The binder covers a surface formed by several β-strands, a short helix and a lysine-bearing loop on its target, a cold-shock DNA-binding family protein from Acetobacteraceae. Every structure and outcome here comes from a predictive model, with no binding measured.

The target sequence: MPTGTVVWYQAHKGYGFIRPDDGGPDVMVHASVVEAAGRRELKKGEEITYEATQLPKKPAPIVTRIAPG

The starting design, a 92-residue minibinder: DEPFSENGNTLRARIRVGNRTYIATATRTENSDGTVTYTITITDENGNSETYTFTVSESEARYISRKLIKVIMLYFLLDPDELDDDVTIEEI

The two are predicted to dock like this:
């Protein structure tokens, strides 16, 4: 599973971004994914192990799952 | 938030961006190989439509909730910077 660093996460908006360790564009992570992992939020600078899927016509994947912390 | 499949295979939503309104429909299809395909069509006020299709593994599909599909609809319609603007989405 890829790893990356949380760029920011705004719980009131319900989403945030993770910067992949391997490079490439930041990937979007939604609150529903964070909550499914048993978490209330993500903290800036935190290392995250995740899965993502590429959406058509988008430059960056969207996160579908994060590993339990 | 619940898995998409528990309320059927179709989700319809009305999206408002400022003065503009869009209708989005997402359809979930289970393929014979166990993968799941999502087809999202977004139609503007003039009747112009764009269709987006993506396929994920069965295990990934378990994490794609109705709430996440609505976020993906917005992601296809808007840039990430616009997601925190005057945008509403209402399931219909």
């Amino acid at each position: 599973m890829p790893t990356g660093t949380v760029v920011w996460y705004q719980a009131h908006k319900g989403y945030g971004f993770i910067r992949p360790d391997d490079g490439g564009p930041d990937v979007m992570v939604h609150a529903s994914v964070v909550e499914a992992a048993g978490r209330r939020e993500l903290k800036k600078g935190e290392e995250i192990t995740y899965e993502a899927t590429q959406l058509p016509k988008k430059p960056a994947p969207i996160v579908t799952r994060i590993a339990p912390g | 938030d619940e898995p998409f499949s528990e309320n059927g295979n179709t989700l319809r939503a009305r999206i408002r961006v400022g003065n503009r309104t869009y209708i989005a429909t997402a359809t979930r299809t289970e393929n014979s190989d166990g993968t799941v395909t999502y087809t999202i069509t977004i139609t503007d006020e003039n009747g112009n439509s764009e269709t987006y299709t993506f396929t994920v593994s069965e295990s990934e599909a378990r994490y794609i909730s109705r709430k996440l599909i609505k976020v993906i609809m917005l992601y296809f319609l808007l840039d990430p910077d616009e997601l925190d603007d005057d945008v509403t989405i209402e399931e219909i």

Mutations are always in the binder. Each mutant is made from the best design so far, the incumbent, and compared with it.

## Mutant 1: Tyr52Phe, Tyr75Phe

Binder Tyr52 rests against target Pro56 and Lys57, while Tyr75 meets target Met28, Leu55 and Lys58. What happens when both lose their hydroxyl groups?

The pair is predicted to be tolerated, with no clear gain, so the starting design stays. Phe52 keeps the same partners. Phe75 retains a backbone hydrogen bond to target Lys58 and packs against Met28 and Ile62, while binder Asp79 gains a salt bridge to that lysine. Neither hydroxyl seems essential.

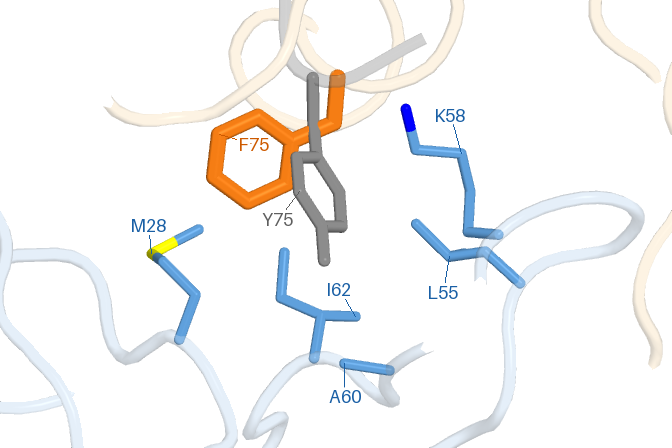
Tyr75Phe beside target Met28, Leu55, Lys58 and Ile62, with the old side chain gray, the new one orange and target residues blue. Throughout, dashed lines are the polar contacts of just the one model drawn; the text counts only contacts that most of the models share.

## Mutant 2: Ile72Phe, Phe76Glu

In the binder's second helix, Ile72 and Phe76 both touch target Leu55, and Phe76 also reaches target Pro56 and Lys58. Does this patch accept a new ring and an acid?

Predicted binding is weaker, and the mutant is dropped. It cannot be placed reliably on the target, so its contacts are unknown. A charge beside leucine and proline is a plausible cost, though the two mutations are not separated.

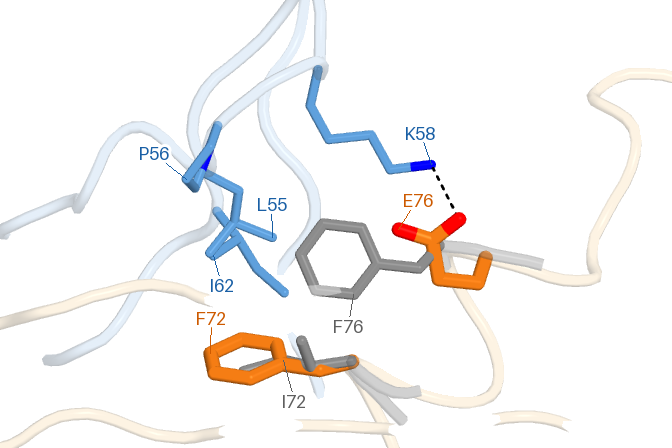
Phe76Glu and Ile72Phe near target Leu55, Pro56, Lys58 and Ile62.

## Mutant 3: Glu60Ile, Leu68Ser, Tyr75Gln

Binder Glu60 hydrogen-bonds to target Thr64 and lies near the like charge of target Glu51. Leu68 touches target Val33, and Tyr75 covers target Met28, Leu55 and Lys58. What if the first becomes nonpolar and the others smaller and more polar?

The combination is predicted to be damaging and is discarded. No dependable binding arrangement emerges. Lost hydrophobic surface at 68 and 75 may outweigh any relief of charge repulsion.

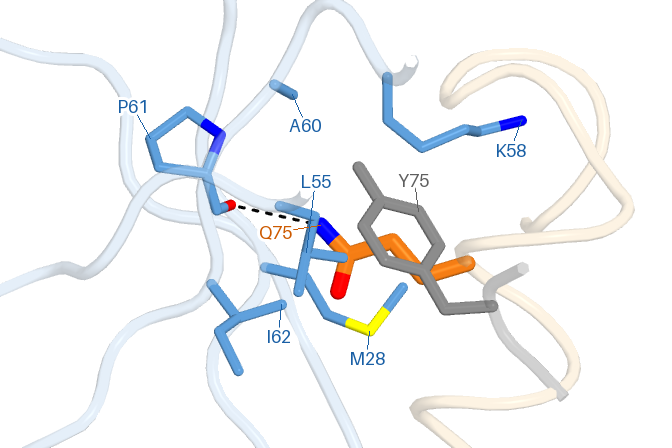
Tyr75Gln among target Met28, Leu55, Lys58 and Ile62.

## Mutant 4: Lys67Trp

Lys67, in the binder's second helix, leans on target Ser32. How does tryptophan fare there?

This single mutation is predicted to weaken binding, so lysine stays. The modelled complex is too uncertain to show why, but a broad, rigid ring may fit beside the small polar serine less easily than flexible lysine does.

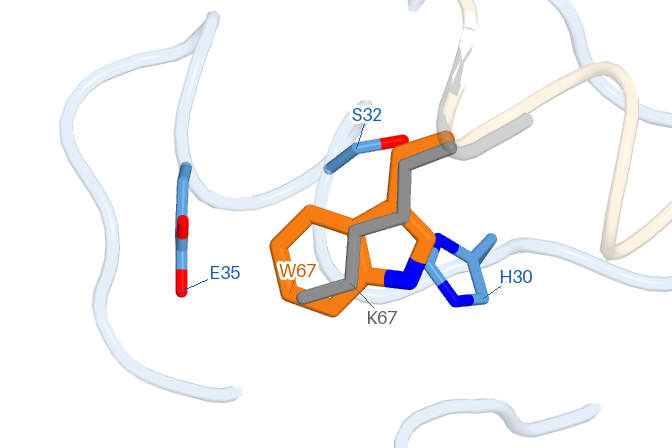
Lys67Trp beside target His30, Ser32 and Glu35.

## Mutant 5: Thr55His, Leu83Val

Thr55, in the binder's fourth strand, only grazes target Thr53, and binder loop residue Leu83 has no lasting target contact. Does replacing them matter?

Predicted binding is essentially unchanged, and the incumbent stands. His55 grazes the same threonine and Val83 finds no steady partner, so both positions probably contribute little.

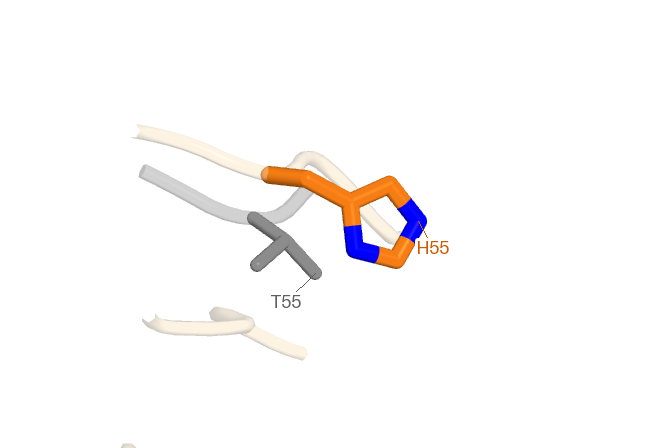
Thr55His, with no target residue near enough to be drawn.

## Mutant 6: Phe54Leu, Tyr75Asp

Binder Phe54, also in the fourth strand, shares target Leu55 with Tyr75, which additionally touches target Met28 and Lys58. What follows when both rings go?

The mutations are predicted to weaken binding and are not kept. The binder's placement becomes uncertain. Shielding aspartate from water beside methionine and leucine would be costly, although the smaller side chain at 54 may also contribute.

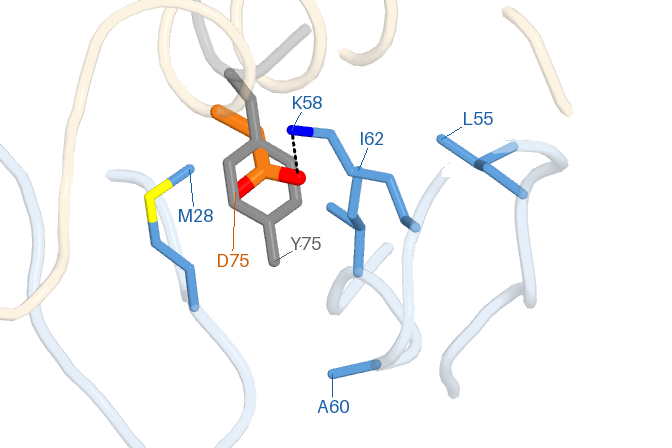
Tyr75Asp near target Met28, Leu55, Lys58 and Ile62.

## Mutant 7: Phe54Met, Leu68Ile

Binder Phe54 lies against target Leu55, and Leu68 against target Val33. Can other hydrophobic side chains stand in?

Predicted binding is weaker, leaving the incumbent in place, and no trustworthy contacts are available. Shape may matter at one or both sites: methionine lacks a flat ring, and isoleucine branches closer to the helix backbone than leucine.

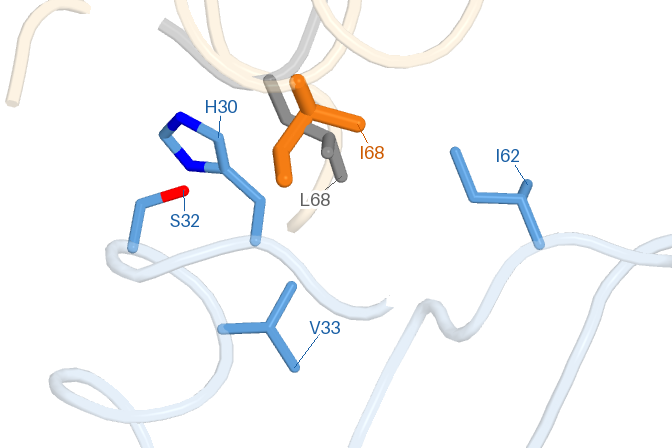
Leu68Ile near target His30, Ser32, Val33 and Ile62.

## Mutant 8: Glu60Lys, Pro80Phe

Glu60, in the binder's first helix, bonds to target Thr64 close to acidic Glu51. Binder loop residue Pro80 touches target Phe17 and makes a backbone hydrogen bond to target Tyr15. What do a charge reversal and an aromatic ring bring?

Together they are predicted to be advantageous, and this mutant becomes the incumbent. Lys60 hydrogen-bonds to the backbone of target Ala52 and rests on Thr64, while Phe80 keeps proline's partners. Binder Asp79 gains a salt bridge to target Lys58. Relief of charge repulsion is a likely contributor, but the ring may help too.

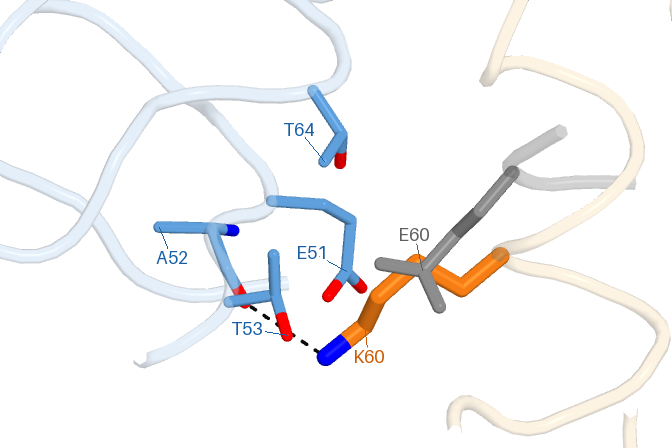
Glu60Lys beside target Glu51, Ala52, Thr53 and Thr64.

## Mutant 9: Lys60Phe, Asp79Glu

Binder Lys60 now bonds to the backbone of target Ala52, and Asp79 pairs with target Lys58. How do a ring and a longer acid compare?

Predicted binding is far weaker, with no reliable placement, and both mutations are rejected. Phenylalanine cannot supply lysine's side-chain hydrogen bond, and the longer acid may disturb the salt bridge. Either could be responsible.

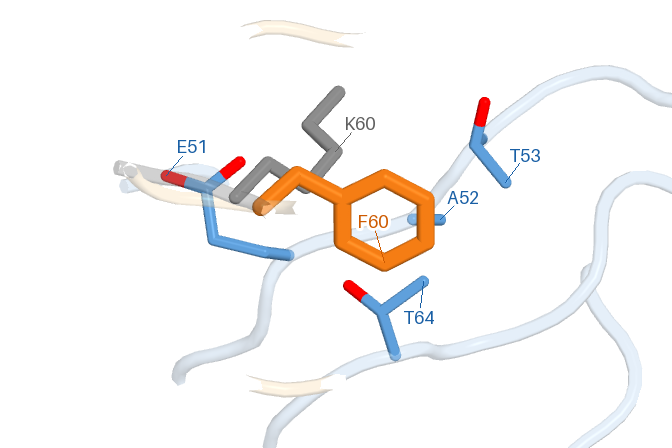
Lys60Phe, laid onto the earlier design's pose, near target Glu51, Ala52 and Thr64.

## Mutant 10: Lys60Val, Leu68Ser

Binder Lys60 contacts target Ala52 and Thr64, while Leu68 touches target Val33 and Thr64. What if both side chains shrink?

The pair is predicted to be severely damaging, and the incumbent remains. New contacts cannot be assigned, but the mutant presumably gives up a hydrogen bond and hydrophobic packing on the same part of the target.

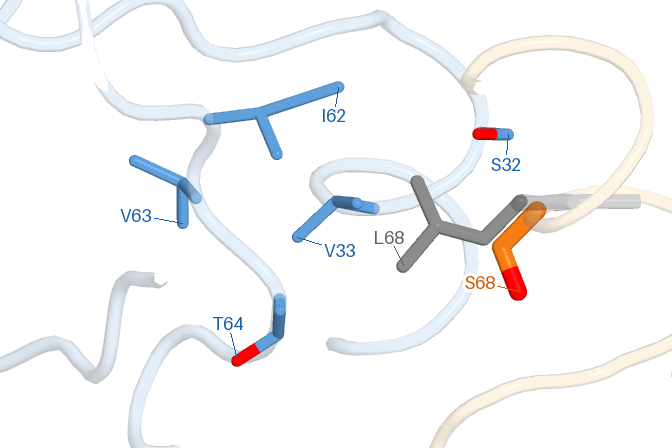
Leu68Ser, overlaid on the earlier design's pose, near target Ser32, Val33 and Thr64.

## Mutant 11: Ile72Phe, Leu78Arg

Binder Ile72 sits against target Leu55 and Ile62, and binder loop residue Leu78 makes a backbone hydrogen bond to target Lys58. What comes of enlarging one and charging the other?

The mutations are predicted to strengthen binding, and both carry forward. Phe72 keeps the same partners, Arg78 only brushes target Lys58, and binder Phe80 gains contact with target Met28. The ring at 72 may fill the hydrophobic patch better, though it is not tested alone. Its presence here points toward Phe76Glu as the liability in mutant 2.

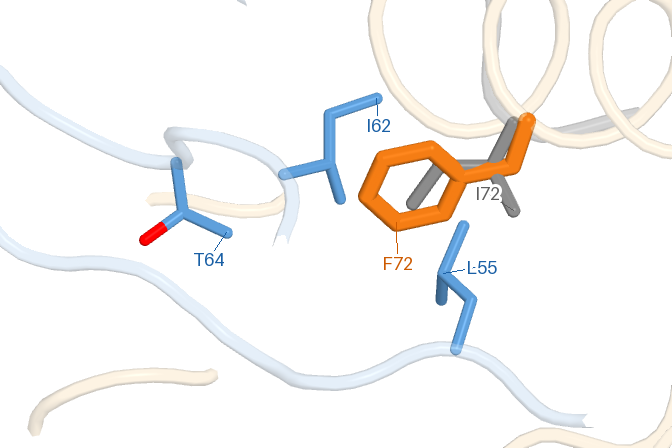
Ile72Phe with target Leu55, Ile62 and Thr64.

## Mutant 12: Glu50Met, Val56Glu, Leu68Ser

Binder Glu50 forms a salt bridge with target Lys57, Val56 skims target Thr53, and Leu68 touches target Thr64. What happens when the strand's acid moves and the leucine becomes serine?

Predicted binding is much weaker, and the mutant is set aside without a dependable model of its contacts. Every mutant containing Leu68Ser has lost ground, suggesting that leucine's packing matters, although other mutations always accompany it.

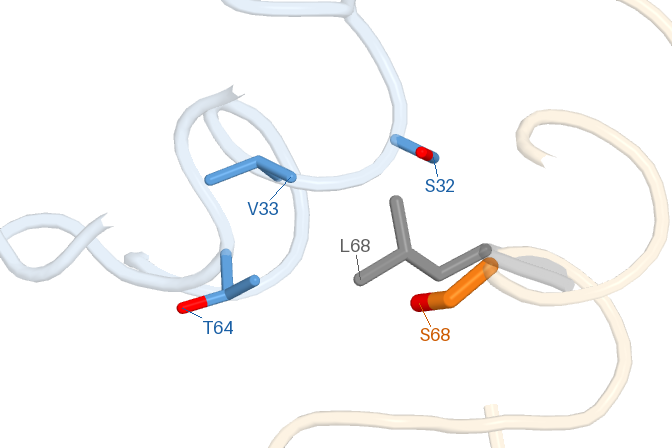
Leu68Ser, placed on the earlier design's pose, beside target Ser32, Val33 and Thr64.

## Mutant 13: Ile64Phe

Ile64, in the loop between the binder's helices, has no consistent target contact in the incumbent. Does phenylalanine change anything?

Predicted binding is stronger, giving a new incumbent. Phe64 lies against target Thr53 and Thr64, and binder Phe72 also reaches Thr64. The gain belongs to this one mutation, probably because the longer side chain spans a gap and covers the threonines' nonpolar surfaces.

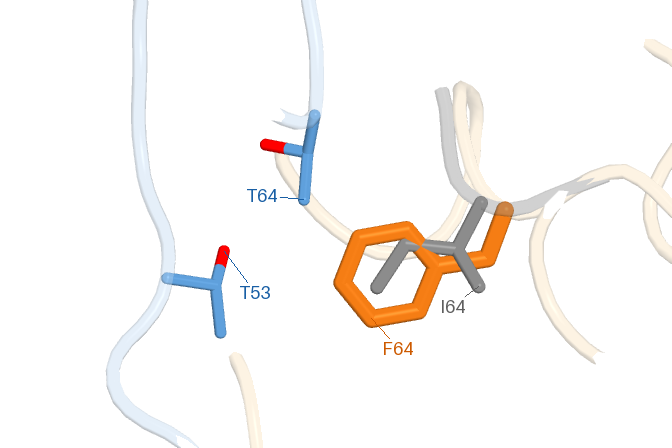
Ile64Phe beside target Thr53 and Thr64.

## Mutant 14: Val71Leu, Tyr75Leu, Phe76Leu

Along the binder's second helix, Val71 touches target His30, Tyr75 contacts target Lys58, Ala60 and Ile62, and Phe76 covers target Leu55, Pro56 and Lys58. How do three leucines fare?

The trio is predicted to be advantageous and joins the incumbent. Leu71 stays on target His30. Leu75 packs against target Met28 and Leu55, retaining the backbone bond to Lys58, while Leu76 only skims the target loop. Binder Asp81 gains contact with target Tyr15, and binder Glu50 loses its salt bridge. Leucine favors helices and may seat this one better, but no single mutation can take the credit.

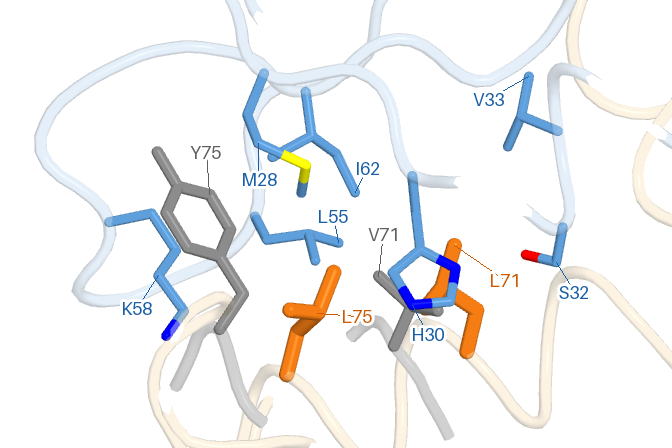
Tyr75Leu and Val71Leu near target Met28, His30, Leu55 and Lys58.

## Mutant 15: Leu75Phe

Binder Leu75 now touches target Met28 and Leu55. What does restoring a ring do?

It is predicted to weaken binding, so leucine stays. Phe75 meets target Leu55, Lys58 and Ile62 but leaves Met28. Elsewhere, binder Phe54 loses target Thr53, and binder Lys60 loses a salt bridge to target Glu51. Since phenylalanine roughly matches tyrosine in mutant 1, a ring seems usable here, with leucine perhaps fitting the present helix more snugly.

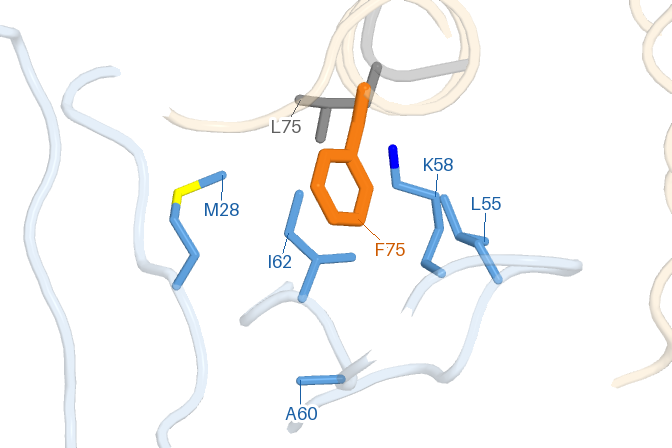
Leu75Phe among target Met28, Leu55, Lys58 and Ile62.

## Mutant 16: Arg78Leu, Phe80Tyr

Binder Arg78 makes only glancing contact with target Lys58, while Phe80 rests on target Tyr15, Phe17 and Met28. What if leucine returns and the ring gains a hydroxyl?

The pair is predicted to strengthen binding and is kept. Leu78 restores the backbone hydrogen bond to target Lys58, and Tyr80 adds target Lys58 and Ile62 to the ring's partners. Broader packing and removal of a positive charge near lysine may both help. The gain comes despite lost salt bridges from binder Lys60 and Asp79.

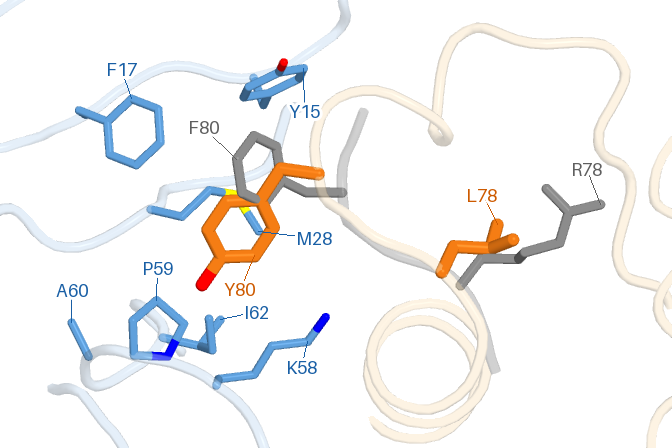
Phe80Tyr and Arg78Leu with target Tyr15, Phe17, Met28, Lys58 and Ile62.

## Mutant 17: Asn46Lys

Asn46 sits in a binder loop with no regular target partner. Does a positive charge there register?

The mutation is predicted to be tolerated but offers no clear advantage, so the incumbent stands. Lys46 also lacks a lasting contact, which probably explains the result.

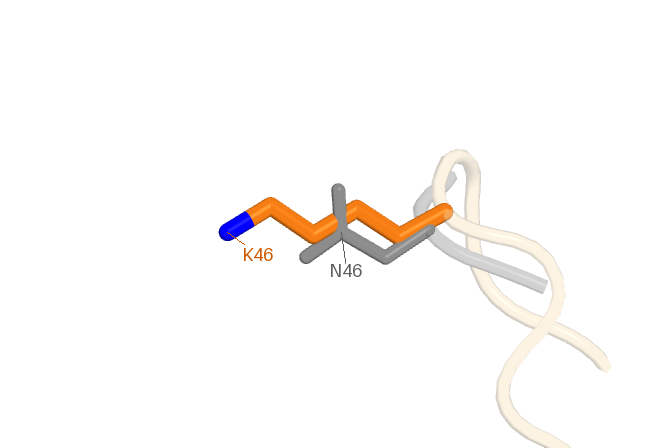
Asn46Lys, with no target residue close enough to appear.

## What the target wants

The overall best is mutant 16: DEPFSENGNTLRARIRVGNRTYIATATRTENSDGTVTYTITITDENGNSETYTFTVSESKARYFSRKLIKLFMLLLLLDYDELDDDVTIEEI

It carries Glu60Lys, Ile64Phe, Val71Leu, Ile72Phe, Tyr75Leu, Phe76Leu and Pro80Tyr. Its predicted binding is far stronger than the starting design's, and its interface is modelled with confidence.

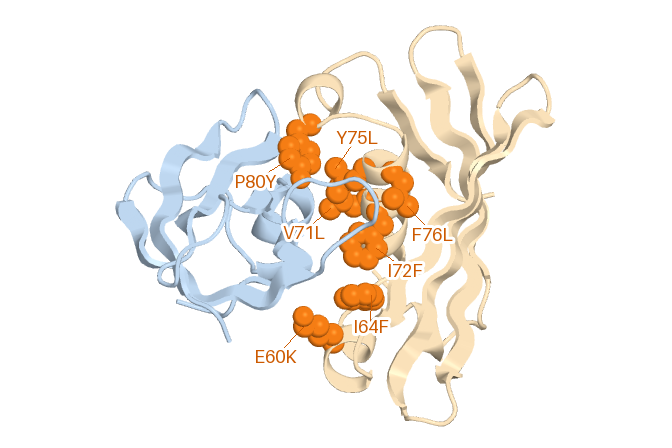
The whole final complex, with the target pale blue, the binder pale orange and side chains that differ from the start as orange spheres.

The predictions favor hydrophobic coverage of target Met28, Leu55, Ile62 and Thr64, supplied by binder Leu68, Phe72 and Leu75. Binder Leu71 and Leu76 flank this core, on target His30 and Pro56 respectively. Aromatic binder residues extend it: Tyr52 and Phe54 on the target loop around Pro56, Phe64 across target Thr53 and Thr64, and Tyr80 over target Tyr15, Phe17 and Met28. Single mutations give the clearest support for phenylalanine over isoleucine at binder position 64, and leucine over phenylalanine at 75.

Among polar contacts, the favored design has Lys60 bonding to the backbone of target Ala52, and backbone hydrogen bonds from binder 75 and 78 to target Lys58. Individual salt bridges appear expendable. The predictions argue against tryptophan at binder position 67 and, less certainly because the mutations come in groups, against nonpolar residues at 60, serine or isoleucine at 68, loss of the ring at 54, glutamine at 75, and acids at 75 or 76.